Engineer: A proline sits in a helix at the heart of this site, beside a leucine. The target is the cytochrome subunit of sulfide dehydrogenase from Alphaproteobacteria.

Its sequence is: MIFKLFTISYFFLLANSYANNLALPCAGCHGPSGNSPGDTIPSINNLEKEYFINAFQEYKSGKRSNYLMRIIANGYSDEEIKILADFYDEKK

The starting minibinder is: DEESELNDVAIKKNKKIIENLIEALEELEDADDDDDDDAKAKKKILKKAKKKAKKQLKKMDKNGGVSIKSLAKQFKKIMKALRKALKDVEKQ

The predicted pose of the binder on its target:
Amino acid sequence: MIFKLFTISYFFLLANSYANNLALPCAGCHGPSGNSPGDTIPSINNLEKEYFINAFQEYKSGKRSNYLMRIIANGYSDEEIKILADFYDEKK
Amino acid sequence: DEESELNDVAIKKNKKIIENLIEALEELEDADDDDDDDAKAKKKILKKAKKKAKKQLKKMDKNGGVSIKSLAKQFKKIMKALRKALKDVEKQ
């Protein structure tokens, strides 16, 4: 039990660093930590996690229309989208 | 080396997104007939944006030591140029 808890905590620290690097393309437009500096590009650190996942997947499918976001979204797997959602939820 | 592994995550993701962007720009470039002056103007804008994206992709292939800060800055500049190019194409 205790060994598994330490392993899980270590994995969360590595996952946080991994998530930060995974999010670099997002930060290029949405700002550091997902807090957009402008009006035309929305902040993404203030979204509910399930809304973030659903919106991201809607960009991939074409249900939500934005040419650049579709292309960016297609660069991420469903697992990576969940990792990004957790990452930005922590930024609230 | 953990830092090197994390850098590889960032580089790999940015490369995939840039490759997807290049593919998308090629599809837009090929969508219109060459008979239209507006289509010629669109193709010129898209070719310039594609050239910038390909140049960045070559930098990532050749620069094994690209810092995370430099990568994020370069990606931001490219996405800004692509947003402008797509806006200019919409005006055609």

Analyst: Every structure and outcome here is a model prediction, so experiments might show different effects on binding.

Engineer: What happens with lysine 13 to glutamate and lysine 16 to phenylalanine in the binder?

Analyst: Predicted affinity falls sharply. Lys13 lies against the target's Pro25 and Tyr76, hydrogen-bonds to its Gly75 backbone and forms a salt bridge with its Glu80, while Lys16 rests on that same glycine. The mutant cannot be placed reliably. Repulsion between the glutamates is a plausible cause, though the phenylalanine may contribute.

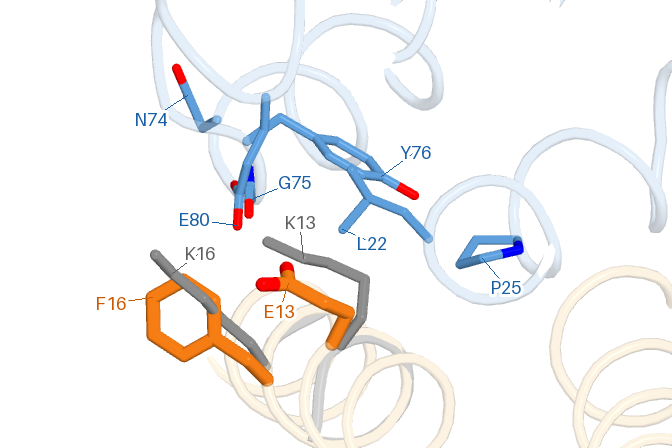
Lysine 13 to glutamate and lysine 16 to phenylalanine, overlaid on the earlier pose, with old side chains gray, new ones orange and target residues, including Gly75 and Glu80, blue. Dashes in these pictures mark polar contacts in a single prediction; the text goes by what most predictions agree on, which may be fewer bonds.

Engineer: And leucine 6 to glutamine with leucine 28 to phenylalanine?

Analyst: This design is predicted to bind more weakly. Gln6 keeps the target's Tyr18 but loses its Ser17 and Asn21, and Phe28 gives up leucine's contact with target Tyr67. Either loss could matter.

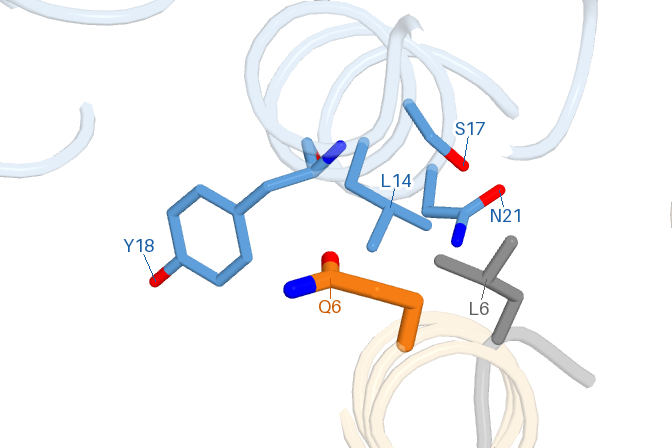
Leucine 6 to glutamine, near target Ser17, Tyr18 and Asn21.

Engineer: What about alanine 10 to leucine, again with leucine 28 to phenylalanine?

Analyst: The modelled interface deteriorates badly, and no dependable pose emerges. Ala10 sits against target Asn21, where leucine may be too large, but its effect cannot be separated from that of Phe28.

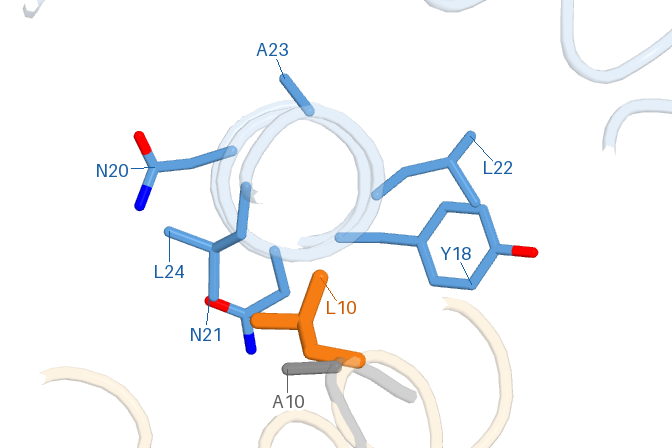
Alanine 10 to leucine, overlaid on the earlier pose near target Asn21 and Leu24.

Engineer: Asparagine 14 to isoleucine with isoleucine 68 to valine?

Analyst: Predicted affinity is about the same. Asn14 only grazes target Leu24 and Pro25, whereas Ile14 settles against that leucine. Val68 keeps touching it, and the binder's Leu71 and Ala72 join in, with no net benefit.

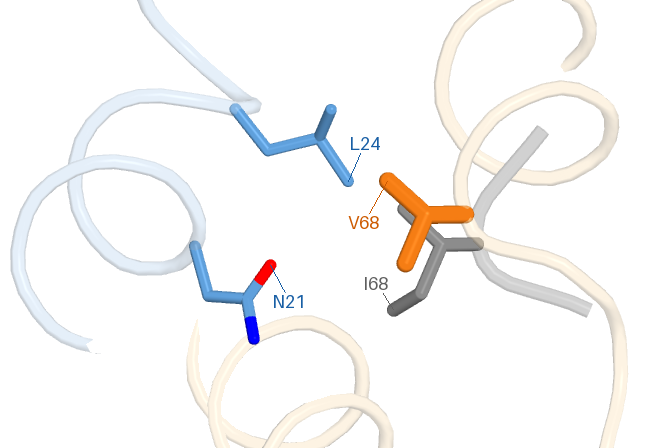
Isoleucine 68 to valine, beside target Asn21 and Leu24.

Engineer: How does glutamate 2 to lysine fare?

Analyst: Predicted binding is essentially unchanged. Both residues hydrogen-bond to target Tyr10, and lysine also leans on it, so charge seems unimportant at this loop position.

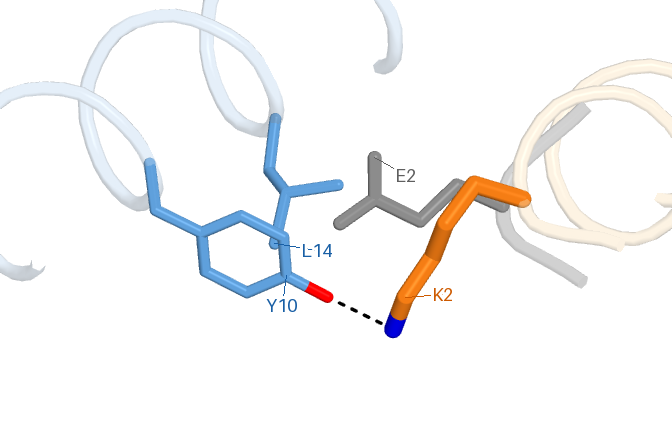
Glutamate 2 to lysine, with target Tyr10 and Leu14.

Engineer: And lysine 16 to leucine?

Analyst: Predicted affinity holds steady. Leucine rests on target Gly75 as lysine does, suggesting that this contact needs no positive charge.

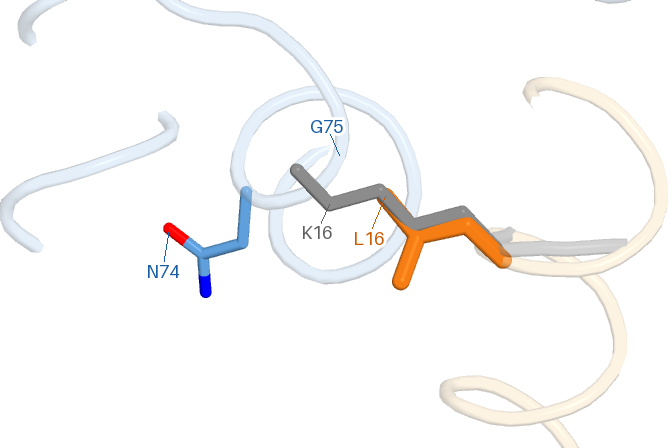
Lysine 16 to leucine, next to target Asn74 and Gly75.

Engineer: What does alanine 10 to isoleucine do?

Analyst: Predicted affinity falls. Alanine's contact with target Asn21 gives way to an uncertain pose. The leucine design also lacks a reliable pose, so I infer there is little room here. The starting design remains the current lead.

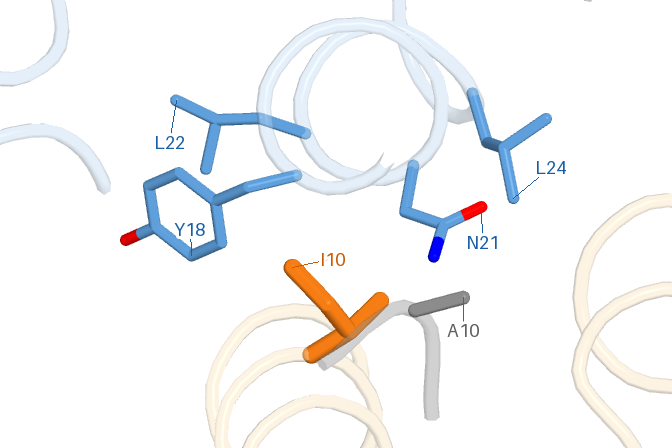
Alanine 10 to isoleucine, among target Tyr18, Asn21 and Leu24.

Engineer: What about isoleucine 68 to tyrosine?

Analyst: This design is predicted to bind more tightly and becomes the current lead. Ile68, in the third helix, touches only target Leu24. Tyrosine keeps that contact, reaches the target's Asn20 and Asn21, and hydrogen-bonds to its Asn20 backbone. A ring tipped with a hydroxyl seems to suit this partly polar patch.

The binder's N-terminal loop also rearranges. Ser4 now hydrogen-bonds to target Asn20, and Glu5 and Asn7 make backbone hydrogen bonds with target Asn21. Meanwhile Glu2 releases target Tyr10, and Leu6 loses its links to target Ser17 and Asn21.

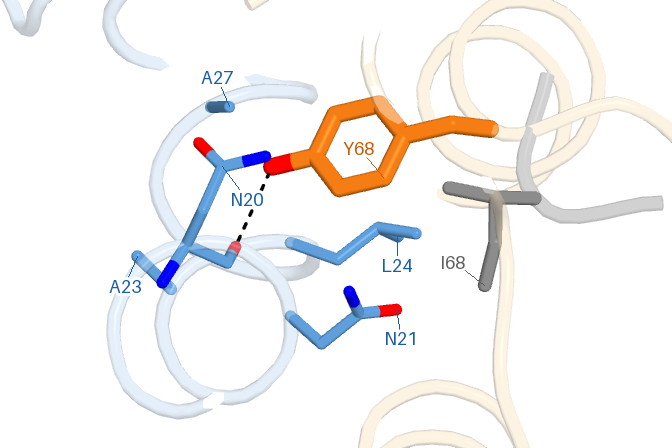
Isoleucine 68 to tyrosine, with target Asn20, Asn21 and Leu24.

Engineer: With Tyr68 carried forward, how does lysine 16 to histidine do?

Analyst: The modelled interface deteriorates. Histidine lies against target Gly75, which lysine only brushes in this lead, but the binder's Ser4, Glu5 and Asn7 lose their new hydrogen bonds. The local contact does not explain that distant change.

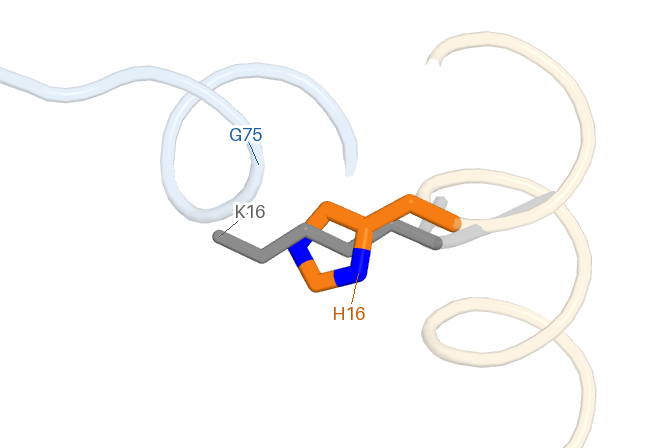
Lysine 16 to histidine, beside target Gly75.

Engineer: Glutamate 27 to lysine together with lysine 76 to alanine?

Analyst: Predicted affinity drops steeply. Position 27 has no lasting target contact either way, and Ala76 still meets target Gly28 as lysine does. The same loop hydrogen bonds disappear, for no reason evident at either mutated site.

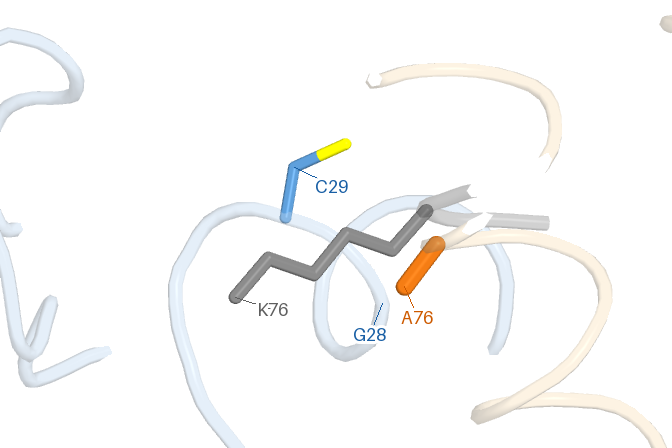
Lysine 76 to alanine, near target Gly28 and Cys29.

Engineer: And isoleucine 17 to phenylalanine with tyrosine 68 to phenylalanine?

Analyst: That design is predicted to bind much more weakly. Phe17 keeps isoleucine's partners, target Pro25, Ile72 and Tyr76, but the pose shifts. Phe68 loses target Leu24 and, lacking a hydroxyl, the hydrogen bond to target Asn20. The loop bonds go too. Extra bulk at 17, the missing hydroxyl or both could be responsible.

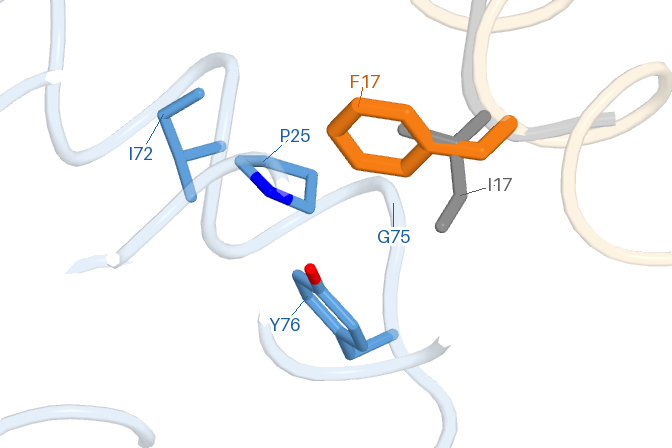
Isoleucine 17 to phenylalanine, with the old binder overlaid on the new pose near target Pro25, Ile72 and Tyr76.

Engineer: What comes of asparagine 14 to leucine with aspartate 30 to alanine?

Analyst: Predicted affinity rises, and both mutations join Tyr68 in the current lead. Leu14 sits against target Pro25, which asparagine hardly reaches, while position 30 stays off the interface. Covering the nonpolar proline ring is a likely benefit, and would fit the unchanged result when Ile14 meets target Leu24 instead. Still, neither mutation is tested alone.

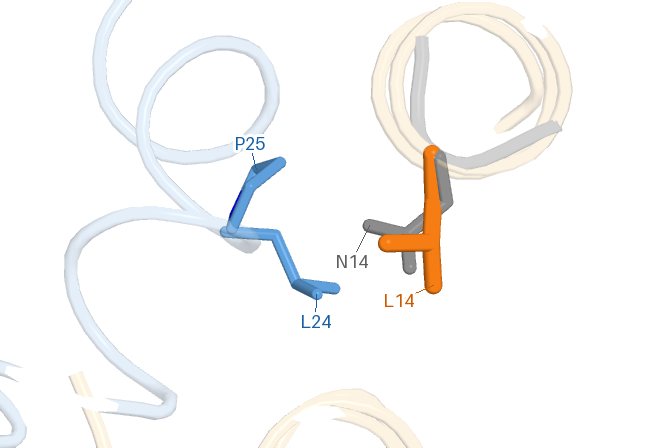
Asparagine 14 to leucine, by target Leu24 and Pro25.

Engineer: From that lead, valine 9 to leucine with phenylalanine 75 to threonine?

Analyst: The modelled interface deteriorates severely. Val9 touches target Tyr18, Asn21 and Leu22, but Leu9 keeps only the tyrosine. Phe75 covers target Pro25 and Cys29, whereas the small, polar threonine meets target Leu24 instead. Both mutations probably spoil the fit.

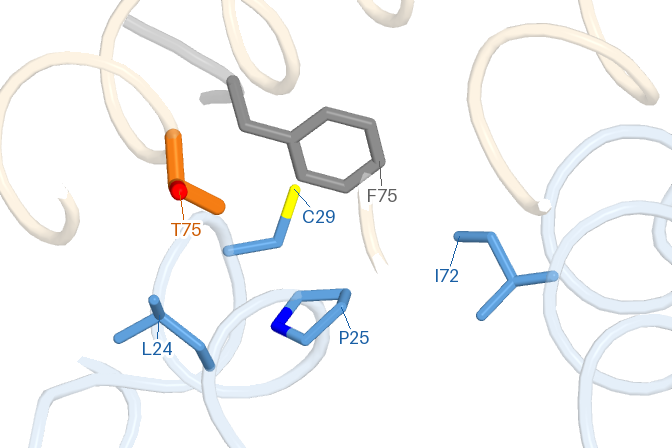
Phenylalanine 75 to threonine, with target Leu24, Pro25 and Cys29.

Engineer: How about asparagine 7 to lysine with alanine 72 to leucine?

Analyst: Predicted affinity falls a long way. Leu72 keeps alanine's contact with target Leu24 and adds target Ala27, but Lys7 loses the backbone hydrogen bond to target Asn21. The binder's Asp1, Ser4 and Glu5 also lose the bonds they make in this lead to target Asn20 and Asn21, which may outweigh the added packing.

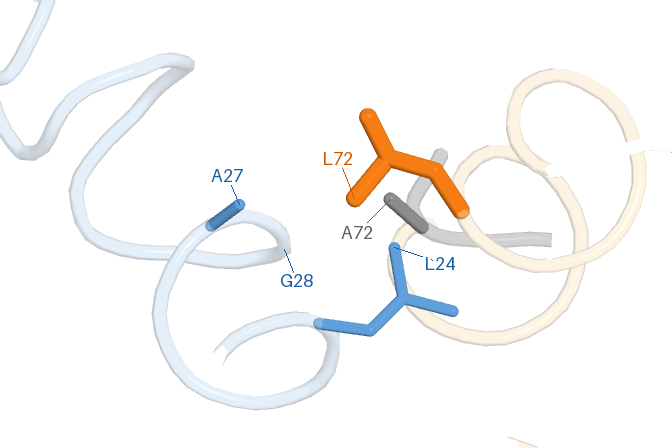
Alanine 72 to leucine, near target Leu24, Ala27 and Gly28.

Engineer: Alanine 24 to glycine with isoleucine 45 to aspartate?

Analyst: This design is expected to bind far more weakly. Gly24 retains the backbone hydrogen bond to target Tyr67 but loses alanine's packing against that residue and target Ile71, and the loop again loses bonds. Position 45, in the second helix, makes no stable target contact. Glycine can loosen a helix and a new charge might disturb the fold, so either could contribute.

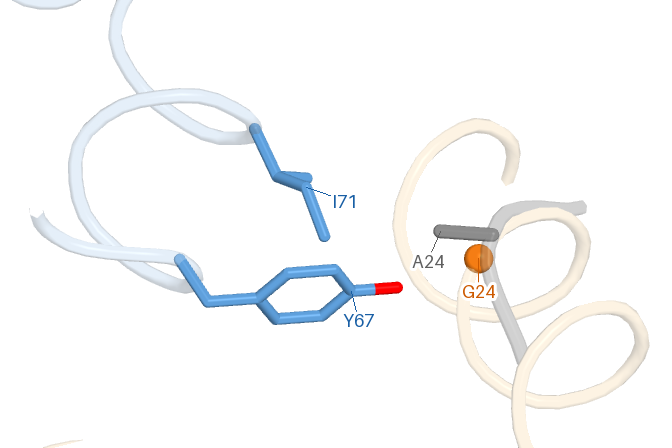
Alanine 24 to glycine, beside target Tyr67 and Ile71.

Engineer: And glutamate 3 to histidine with leucine 86 to phenylalanine?

Analyst: Predicted affinity falls markedly. Position 3 stays clear of the target, and Phe86 meets target Tyr67 and Leu68 just as leucine does. The binder's Asp1, Ser4 and Glu5 lose their hydrogen bonds, though the contacts do not reveal why.

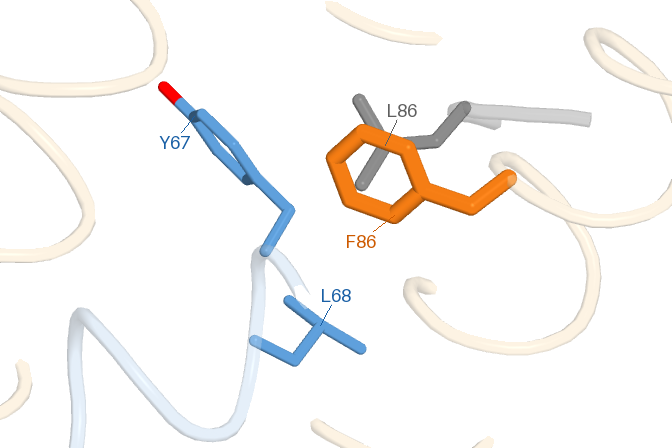
Leucine 86 to phenylalanine, with target Tyr67 and Leu68.

Engineer: What about glutamate 5 to leucine with asparagine 7 to tyrosine?

Analyst: It is predicted to bind more weakly. Both positions lose their backbone hydrogen bonds with target Asn21, and the binder's Asp1 and Ser4 release target Asn20. The more hydrophobic side chains may favor a different loop shape.

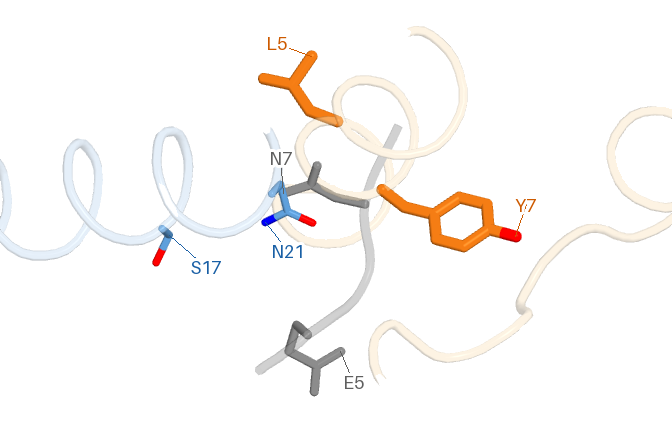
Asparagine 7 to tyrosine and glutamate 5 to leucine, near target Ser17 and Asn21.

Engineer: Which design is best overall?

Analyst: The one combining isoleucine 68 to tyrosine, asparagine 14 to leucine and aspartate 30 to alanine. It is predicted to bind much more tightly than the start, with a confidently modelled interface.

Its sequence is: DEESELNDVAIKKLKKIIENLIEALEELEAADDDDDDDAKAKKKILKKAKKKAKKQLKKMDKNGGVSYKSLAKQFKKIMKALRKALKDVEKQ

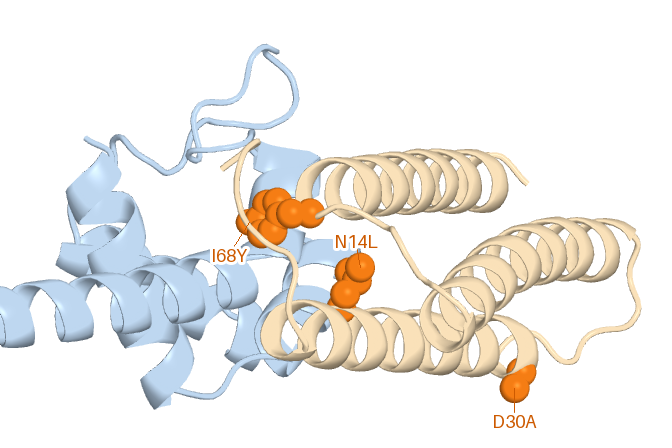
The whole final complex, with the target pale blue, the binder pale orange and side chains that differ from the start as orange spheres.

Engineer: So what does this target want from a binder?

Analyst: The predictions favor nonpolar cover for target Pro25, supplied by the binder's Leu14, Ile17 and Phe75. The binder's Leu21, Ala24, Leu28, Met79 and Leu86 extend that cover over the target's Tyr67, Leu68, Ile71 and Ile72. For polar contacts, they favor Lys13 facing target Glu80, Tyr68 reaching the backbone of target Asn20, and a polar N-terminal loop bonded to target Asn20 and Asn21.

They argue against enlarging the binder's Ala10 or placing histidine at 16. Less certainly, because the mutations come in pairs, they disfavor reversing the charge at 13, shrinking 24 or 75, and putting phenylalanine at 17, 28, 68 or 86. Many designs with lower predicted affinity lose the loop's hydrogen bonds, even when mutated far from it, so any new contact needs weighing against the whole interface.